Mutational analysis of a minibinder against orotidine 5'-phosphate decarboxylase

The target is orotidine 5'-phosphate decarboxylase from Lactobacillus johnsonii.

Target sequence: MSRPVIVALDLDNEKKLNELLPKLGKPENVFIKIGMELFFNEGPKIVKQLSEQGYQIFLDLKMNDIPNTVYNGAKALARLGITYTTVHALGGSQMIKAAKDGLIAGTPIDKNVPKLLAVTELTSISDEILHYEQNCNLSMNDQVLSLATTAKKAGADGVICSPLEVKDLRQKVGEDFLYVTPGIRPAGNAKDDQSRVATPLQAKEWGSTAIVVGRPITLATDPEAAYEAIKKEFN

Starting sequence of the 68-residue minibinder: DDDYLDPEQYNFMLRQLRFYAARSERIDRLFARFLERHRDYFEENIPGFRFYREDGRTRFRGRGFFDV

Folding the sequences together gives this model.
Amino acid sequence: MSRPVIVALDLDNEKKLNELLPKLGKPENVFIKIGMELFFNEGPKIVKQLSEQGYQIFLDLKMNDIPNTVYNGAKALARLGITYTTVHALGGSQMIKAAKDGLIAGTPIDKNVPKLLAVTELTSISDEILHYEQNCNLSMNDQVLSLATTAKKAGADGVICSPLEVKDLRQKVGEDFLYVTPGIRPAGNAKDDQSRVATPLQAKEWGSTAIVVGRPITLATDPEAAYEAIKKEFN
Amino acid sequence: DDDYLDPEQYNFMLRQLRFYAARSERIDRLFARFLERHRDYFEENIPGFRFYREDGRTRFRGRGFFDV
């Protein structure tokens, strides 16, 4: 089975969505990521409509609240026909378990339960913020490992992580876990900051189970061709 | 018709607004536009629900609906 390439749409309204999606190919071949901006601007109806059209959907809301709230939220989201969704691992194991239980409770008996991915530390969290503001005495690497381990034990199906972290996490947390990595761009793209990104081939070699790609697809002259090329490089 | 919104899905959205809107003025304004576009739906279908903007932020009122 091919490993998914998820298209980050980076847009906030239905008009832009309708202009882009036909350019990506047949819906059954397209896996998209919907973030907070589109979701809050258009509401959950747009997610359900896209699911009914055949798109696979990663609904990336990074749920973070008390357990009962996250349970009810996840239960509601499970009815939208999504494939992946997210919580913050920092919300703790009770919240993560509540999210997974909610997804199970809300999924119709004849449908697959959405996969729950845990976000470990946001890339904006420096070592100084981790130590002085989050009051954490672990190194960033050890904190990320601790959060991923806790998330797996709590019932998460995988994590969102840096492509640079995947090899180590797979070895220490397990290969029966999803490692979904953003920050992926093809080699040689004009104006790319090559020092901060990984290629689809590198992500393949390091063991990413899925990758998230934005502008290299959405702003390409031929988005479908770019999408298919990245799928081929990653698989 | 444009009334395909599931009340439980909107309850989730409204509860999440507190977290994300506090951290992003852009997210708050996007959701405020969505709520204004559908004001009649929310006020007719969610008992006690009202929303307004105060000091550049979206505020909600509704019995039990917005508790955490």

All structures and changes in binding described here are computed predictions, not measurements.

1. The first variant carries Tyr4Gln, in the binder's N-terminal loop. The starting design cannot be placed reliably on the target, so Tyr4 has no assignable partners. The mutation is predicted to be neutral, leaving an equally poor design. The placement is still too uncertain to interpret, and the starting design remains the running best.

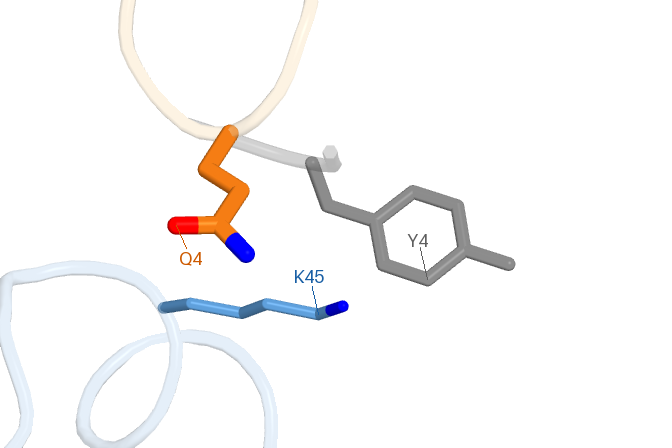
Tyr4Gln is shown near target Lys45, with the old side chain in gray, the new one in orange and the target residue in blue. The close-ups each come from a single predicted structure, whose polar contacts are dashed; the text follows the consensus of the predictions, so the two can differ.

2. Arg33Ser replaces a long, positively charged side chain in the binder's second helix with a small polar one. Arg33 likewise has no dependable contacts in the starting design. This exchange is also predicted to be neutral. The binder still lacks a defined position on the target, and Arg33 is retained.

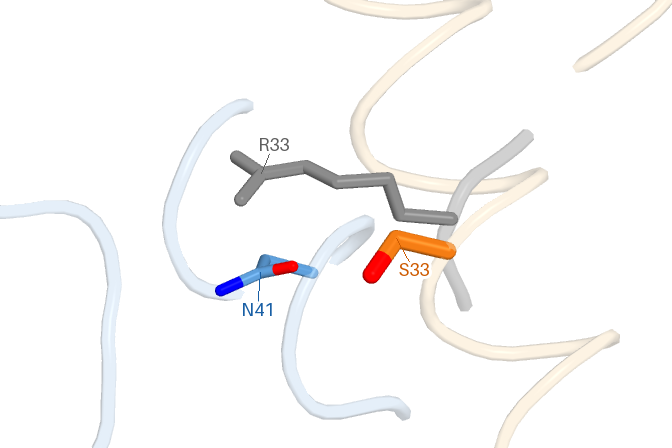
Arg33Ser is shown with target Asn41.

3. Leu30Val shortens a hydrophobic side chain one turn earlier in the same helix, where the partners of the leucine are unknown. The mutation is predicted to be beneficial, and the variant becomes the running best. The binder now adopts a credible pose, with Val30 resting against target Phe40 and Asn41. A plausible inference is that the smaller side chain lets the second helix approach this helical part of the target more closely while still covering nonpolar surface.

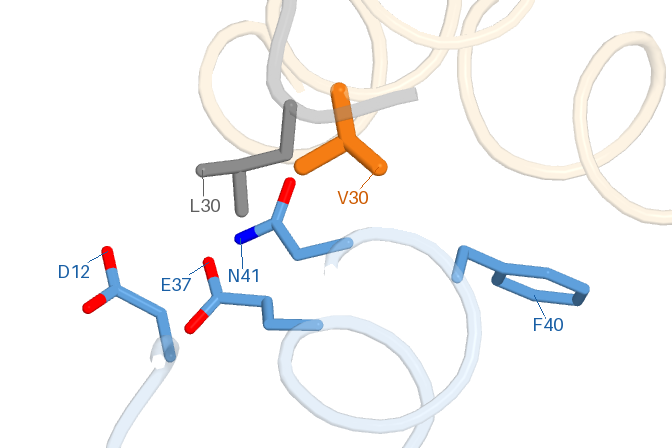
Leu30Val is shown with target Asp12, Glu37, Phe40 and Asn41.

4. Arg15Gly/Gln16Phe/Tyr20Phe alters the binder's first helix. In the running best, Arg15 forms a salt bridge with target Asp65, Gln16 lies against target Phe40, and Tyr20 contacts target Met36 while hydrogen bonding to the backbone of target Lys62. The combination is predicted to be deleterious and is not carried forward. No reliable pose remains. Glycine removes the charge and tends to destabilize helices, Phe20 lacks the tyrosine hydroxyl, and Phe16 adds bulk, so any of the three could contribute.

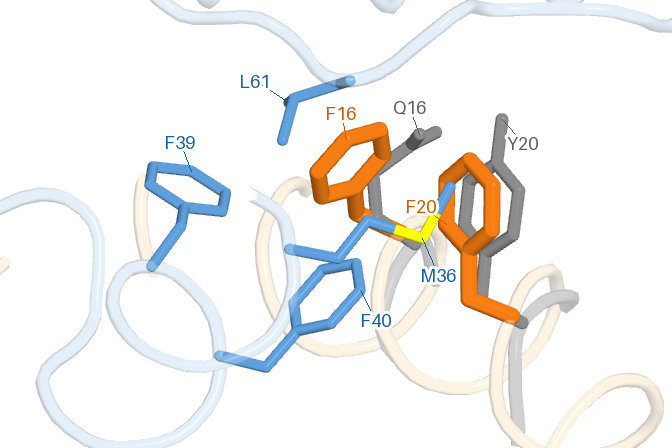
Gln16Phe and Tyr20Phe are shown with target Met36, Phe39, Phe40 and Leu61, with the old binder superposed on the new pose.

5. Gln16Ile changes only the glutamine that lies against target Phe40. The variant is predicted to be neutral, and the running best keeps Gln16. Ile16 meets a hydrophobic patch formed by target Met36, Phe40 and Leu61. Elsewhere, binder Asp3, Gln9 and Tyr20 gain interactions with target Lys45, Arg79 and Lys62, respectively. However, binder Met13 loses its contacts with target Phe39 and Pro44, as does binder Ile27 with target Glu37. The gains and losses may simply cancel.

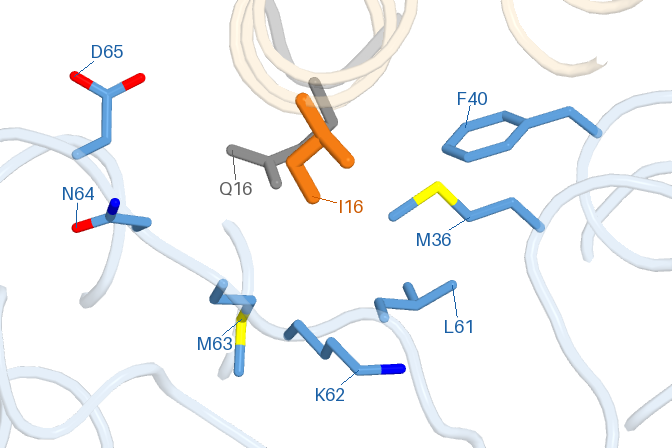
Gln16Ile is shown with target Met36, Phe40 and the loop from Leu61 to Asp65.

6. Leu5Tyr/Glu8Trp/Arg26Asn spans the binder's N-terminal loop and first two helices. Leu5 contacts target Pro44, Glu8 only grazes target Asn72, Lys75 and Arg79, and Arg26 lies along target Glu37 and forms a salt bridge with it. Together the mutations are predicted to be deleterious, and none is kept. The binder's position becomes uncertain again. Asparagine cannot reproduce the charge pair, and two large aromatic rings may crowd the interface, but these possibilities cannot be separated.

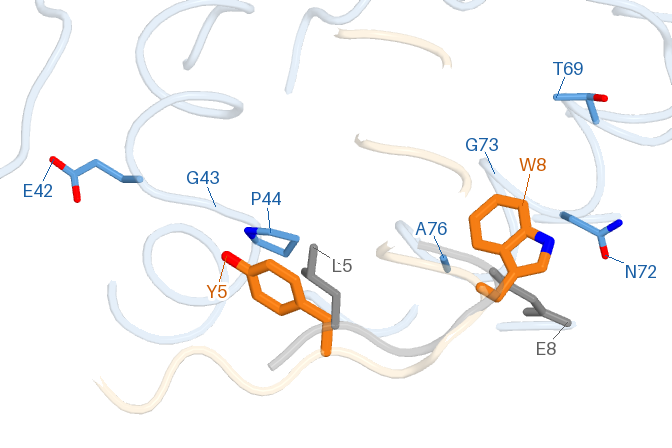
Leu5Tyr and Glu8Trp are shown with target Glu42, Gly43, Pro44, Thr69, Asn72, Gly73 and Ala76.

7. Arg33Leu makes a second-helix position hydrophobic, replacing an arginine that now hydrogen bonds to target Asn41. Its effect is predicted to be neutral, so Arg33 stays. Leu33 makes no persistent contact with the target, and binder Ile27 loses touch with target Glu37. Meanwhile, binder Tyr4 gains target Lys45 and Lys48, and binder Gln9 gains target Pro44. Either the hydrogen bond contributes little or these new contacts compensate for it.

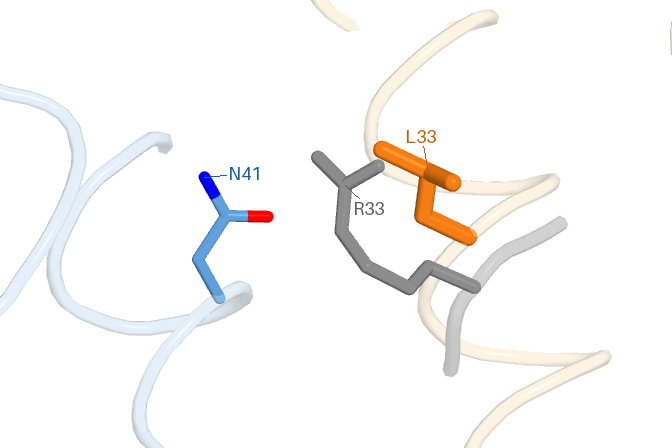
Arg33Leu is shown with target Asn41.

8. Phe12Leu/Gln16Asn/Val30Leu shrinks two side chains of the first helix and restores the original leucine in the second. Phe12 sits among target Leu61, Met63, Gly73 and Leu77, Gln16 touches target Phe40, and Val30 touches target Phe40 and Asn41. This variant is predicted to be deleterious and is set aside. It has no well-defined pose. Reversing the mutation of variant 3 could account for that alone, so the costs of Leu12 and Asn16, if any, are unknown.

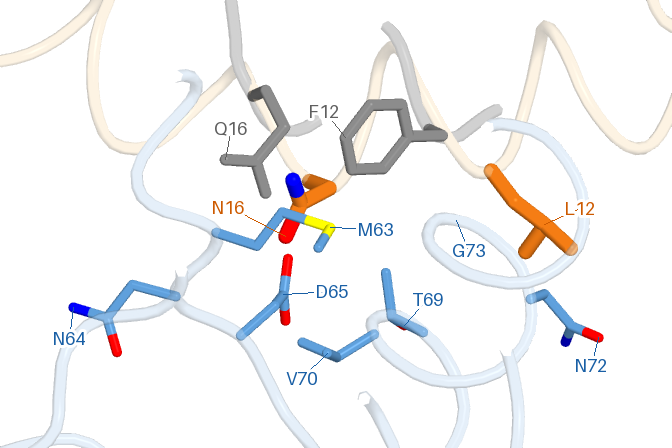
Phe12Leu and Gln16Asn are shown with target Met63, Asn64, Asp65, Thr69, Val70, Asn72 and Gly73.

9. Met13Tyr places an aromatic ring in the first helix, where methionine contacts target Phe39, Phe40 and Pro44. The mutation is predicted to be beneficial and joins Val30 in the running best. Tyr13 keeps the same partners, while binder Arg26 gains a salt bridge with target Asp10 and binder Val30 gains contact with target Glu37. Aromatic rings often pack well against phenylalanine and proline, which may explain the result, although a small shift of the second helix could also contribute.

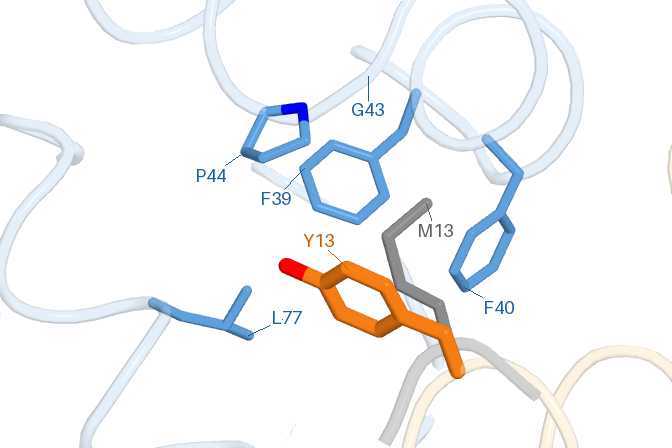
Met13Tyr is shown with target Phe39, Phe40, Gly43, Pro44 and Leu77.

10. Phe12Val/Phe19Gln/Arg37Ala replaces two aromatic residues in the first helix and an arginine in the second. Phe12 here contacts target Met63 and Gly73, Phe19 brushes target Asn64, and Arg37 hydrogen bonds to the backbone of target Asn41. The set is predicted to be strongly deleterious, and the running best is unchanged. The binder can no longer be positioned with confidence. Valine is probably too short to fill the space that Phe12 occupies, but alanine also forfeits the hydrogen bond, and no single mutation is isolated as the cause.

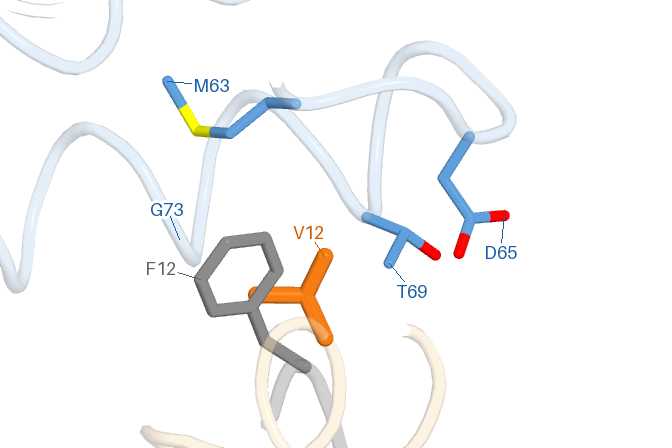
Phe12Val is shown with target Met63, Asp65, Thr69 and Gly73.

11. Gln16Ala trims a first-helix side chain that, in the current running best, hydrogen bonds to the backbone of target Asn64. This single mutation is predicted to be strongly deleterious, and Gln16 is retained. The variant has no dependable pose. Loss of the hydrogen bond is unlikely to be the whole explanation, because isoleucine, whose side chain cannot form one, is tolerated in the earlier background of variant 5. The position more probably needs enough bulk to reach the target, through either polar or nonpolar contact.

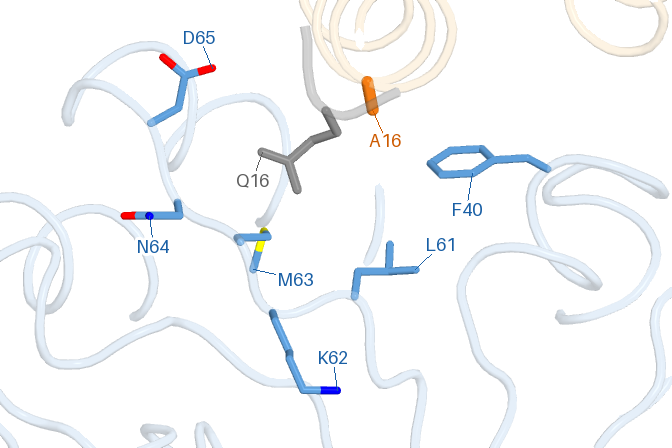
Gln16Ala is shown with target Phe40 and the loop from Leu61 to Asp65.

12. Gln9Met/Tyr13Met puts methionines on successive turns of the first helix. Gln9 contacts target Ala76, and Tyr13 covers target Phe39, Phe40 and Pro44. The pair is predicted to be strongly beneficial and gives the new running best. Met9 reaches target Pro44, Ala76 and Leu77, while Met13 keeps the partners of the tyrosine. Binder Tyr4 also settles against target Pro44 and Lys48 and hydrogen bonds through its backbone to target Arg79. Because this design differs from variant 3 only by Gln9Met, its advantage over that variant can be assigned to Met9. The flexible, nonpolar side chain probably suits the hydrophobic surface between two target helices better than an amide does. Met9 is not tested alongside Tyr13, so methionine is not shown to be superior at position 13.

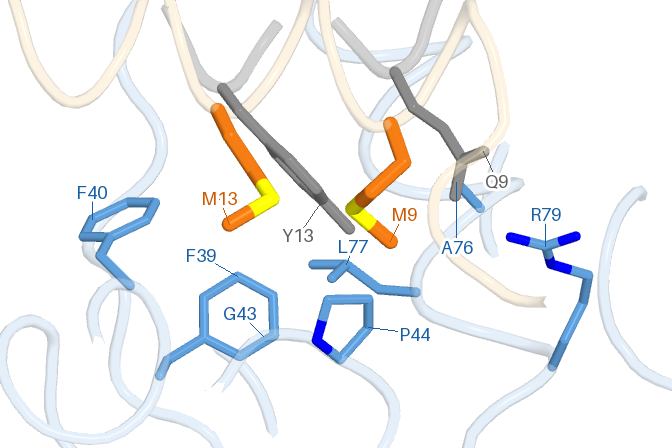
Gln9Met and Tyr13Met are shown with target Phe39, Phe40, Gly43, Pro44, Ala76, Leu77 and Arg79.

13. Asn11Phe/Ala21Gly changes two further positions in the first helix. Asn11 makes only marginal contact with target Thr69, and Ala21 has no consistent target partner. The combination is predicted to be neutral and is not adopted. Phe11 remains at the fringe of target Thr69, and Gly21 gains no partner. Binder Gln16 moves its hydrogen bond from the backbone of target Asn64 to that of Leu61 and regains target Phe40. The backbone of binder Asp1 hydrogen bonds to target Lys45, while binder Arg26 loses its packing against target Glu37. These rearrangements appear to bring no net advantage.

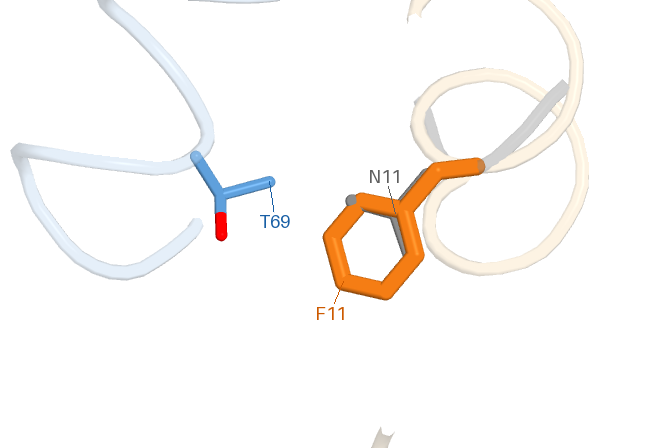
Asn11Phe is shown with target Thr69.

14. Asp3Pro/Asn11Phe/Phe51Tyr alters the binder's N-terminal loop, first helix and first strand. Neither Asp3 nor Phe51 contacts the target consistently, and Asn11 just reaches target Thr69. The variant is predicted to be slightly beneficial and becomes the running best. The new residues engage the target no more than the old ones do, so contacts do not explain the gain. Proline might stiffen the loop beside binder Tyr4, but this is conjecture, and none of the three mutations is tested alone.

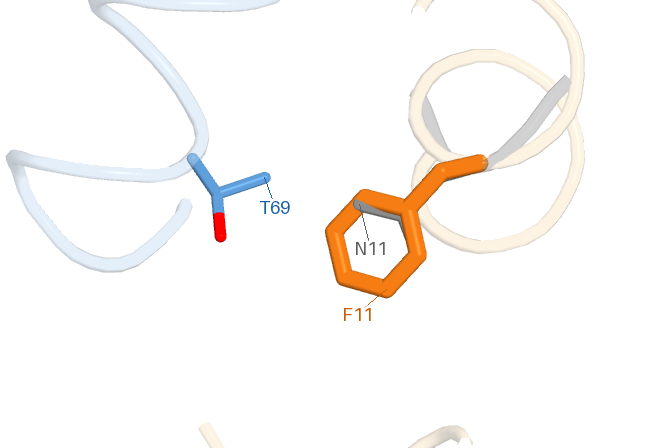
Asn11Phe, one of this variant's mutations, is shown with target Thr69.

Variant 14 is the best design overall and differs from the start by Asp3Pro/Gln9Met/Asn11Phe/Leu30Val/Phe51Tyr. It is predicted to bind far better than the starting design, and its interface is modelled with confidence.

Final sequence: DDPYLDPEMYFFMLRQLRFYAARSERIDRVFARFLERHRDYFEENIPGFRYYREDGRTRFRGRGFFDV

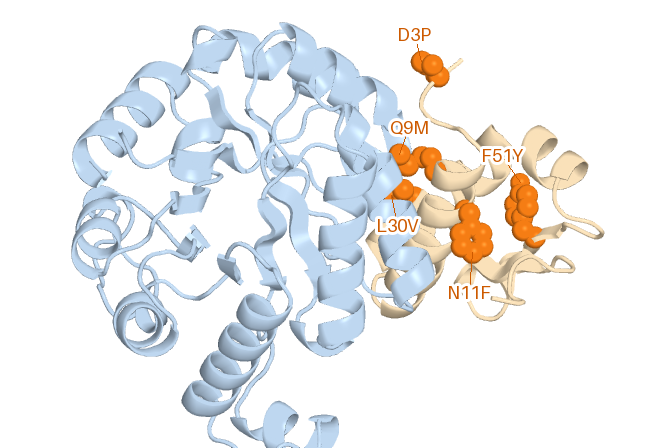
The final complex is shown with the target in pale blue, the binder in pale orange and the side chains that differ from the start as orange spheres.

The predictions favor a binder whose first helix lays a hydrophobic face across the target. Methionine at binder position 9 spans target Pro44, Ala76 and Leu77, and phenylalanine at position 12 sits among target Leu61, Met63, Gly73 and Leu77. Methionine or tyrosine at position 13 covers target Phe39, Phe40 and Pro44, with tyrosine preferred in the one direct comparison. Position 16 accepts glutamine or isoleucine, and position 30 in the second helix favors compact valine over leucine. The evidence is most direct for positions 9, 13, 16 and 30, whereas Phe12 is only ever changed together with other residues.

Polar contacts surround this core in the final model. Binder Asp6, Arg15 and Arg26 pair with the opposite charges of target Arg79, Asp65 and Glu37, respectively. Binder Tyr20 hydrogen bonds to target His88 and the backbone of target Lys62, and binder Arg37 to the backbone of target Asn41. Their individual contributions are untested, while binder Arg33 appears replaceable. The predictions disfavor alanine at position 16 and leucine at position 30, as well as the tested combinations that shrink Phe12 or remove Arg15 or Arg26. Overall, they favor filling the target's nonpolar surface with side chains of fitting size while preserving the polar contacts around it.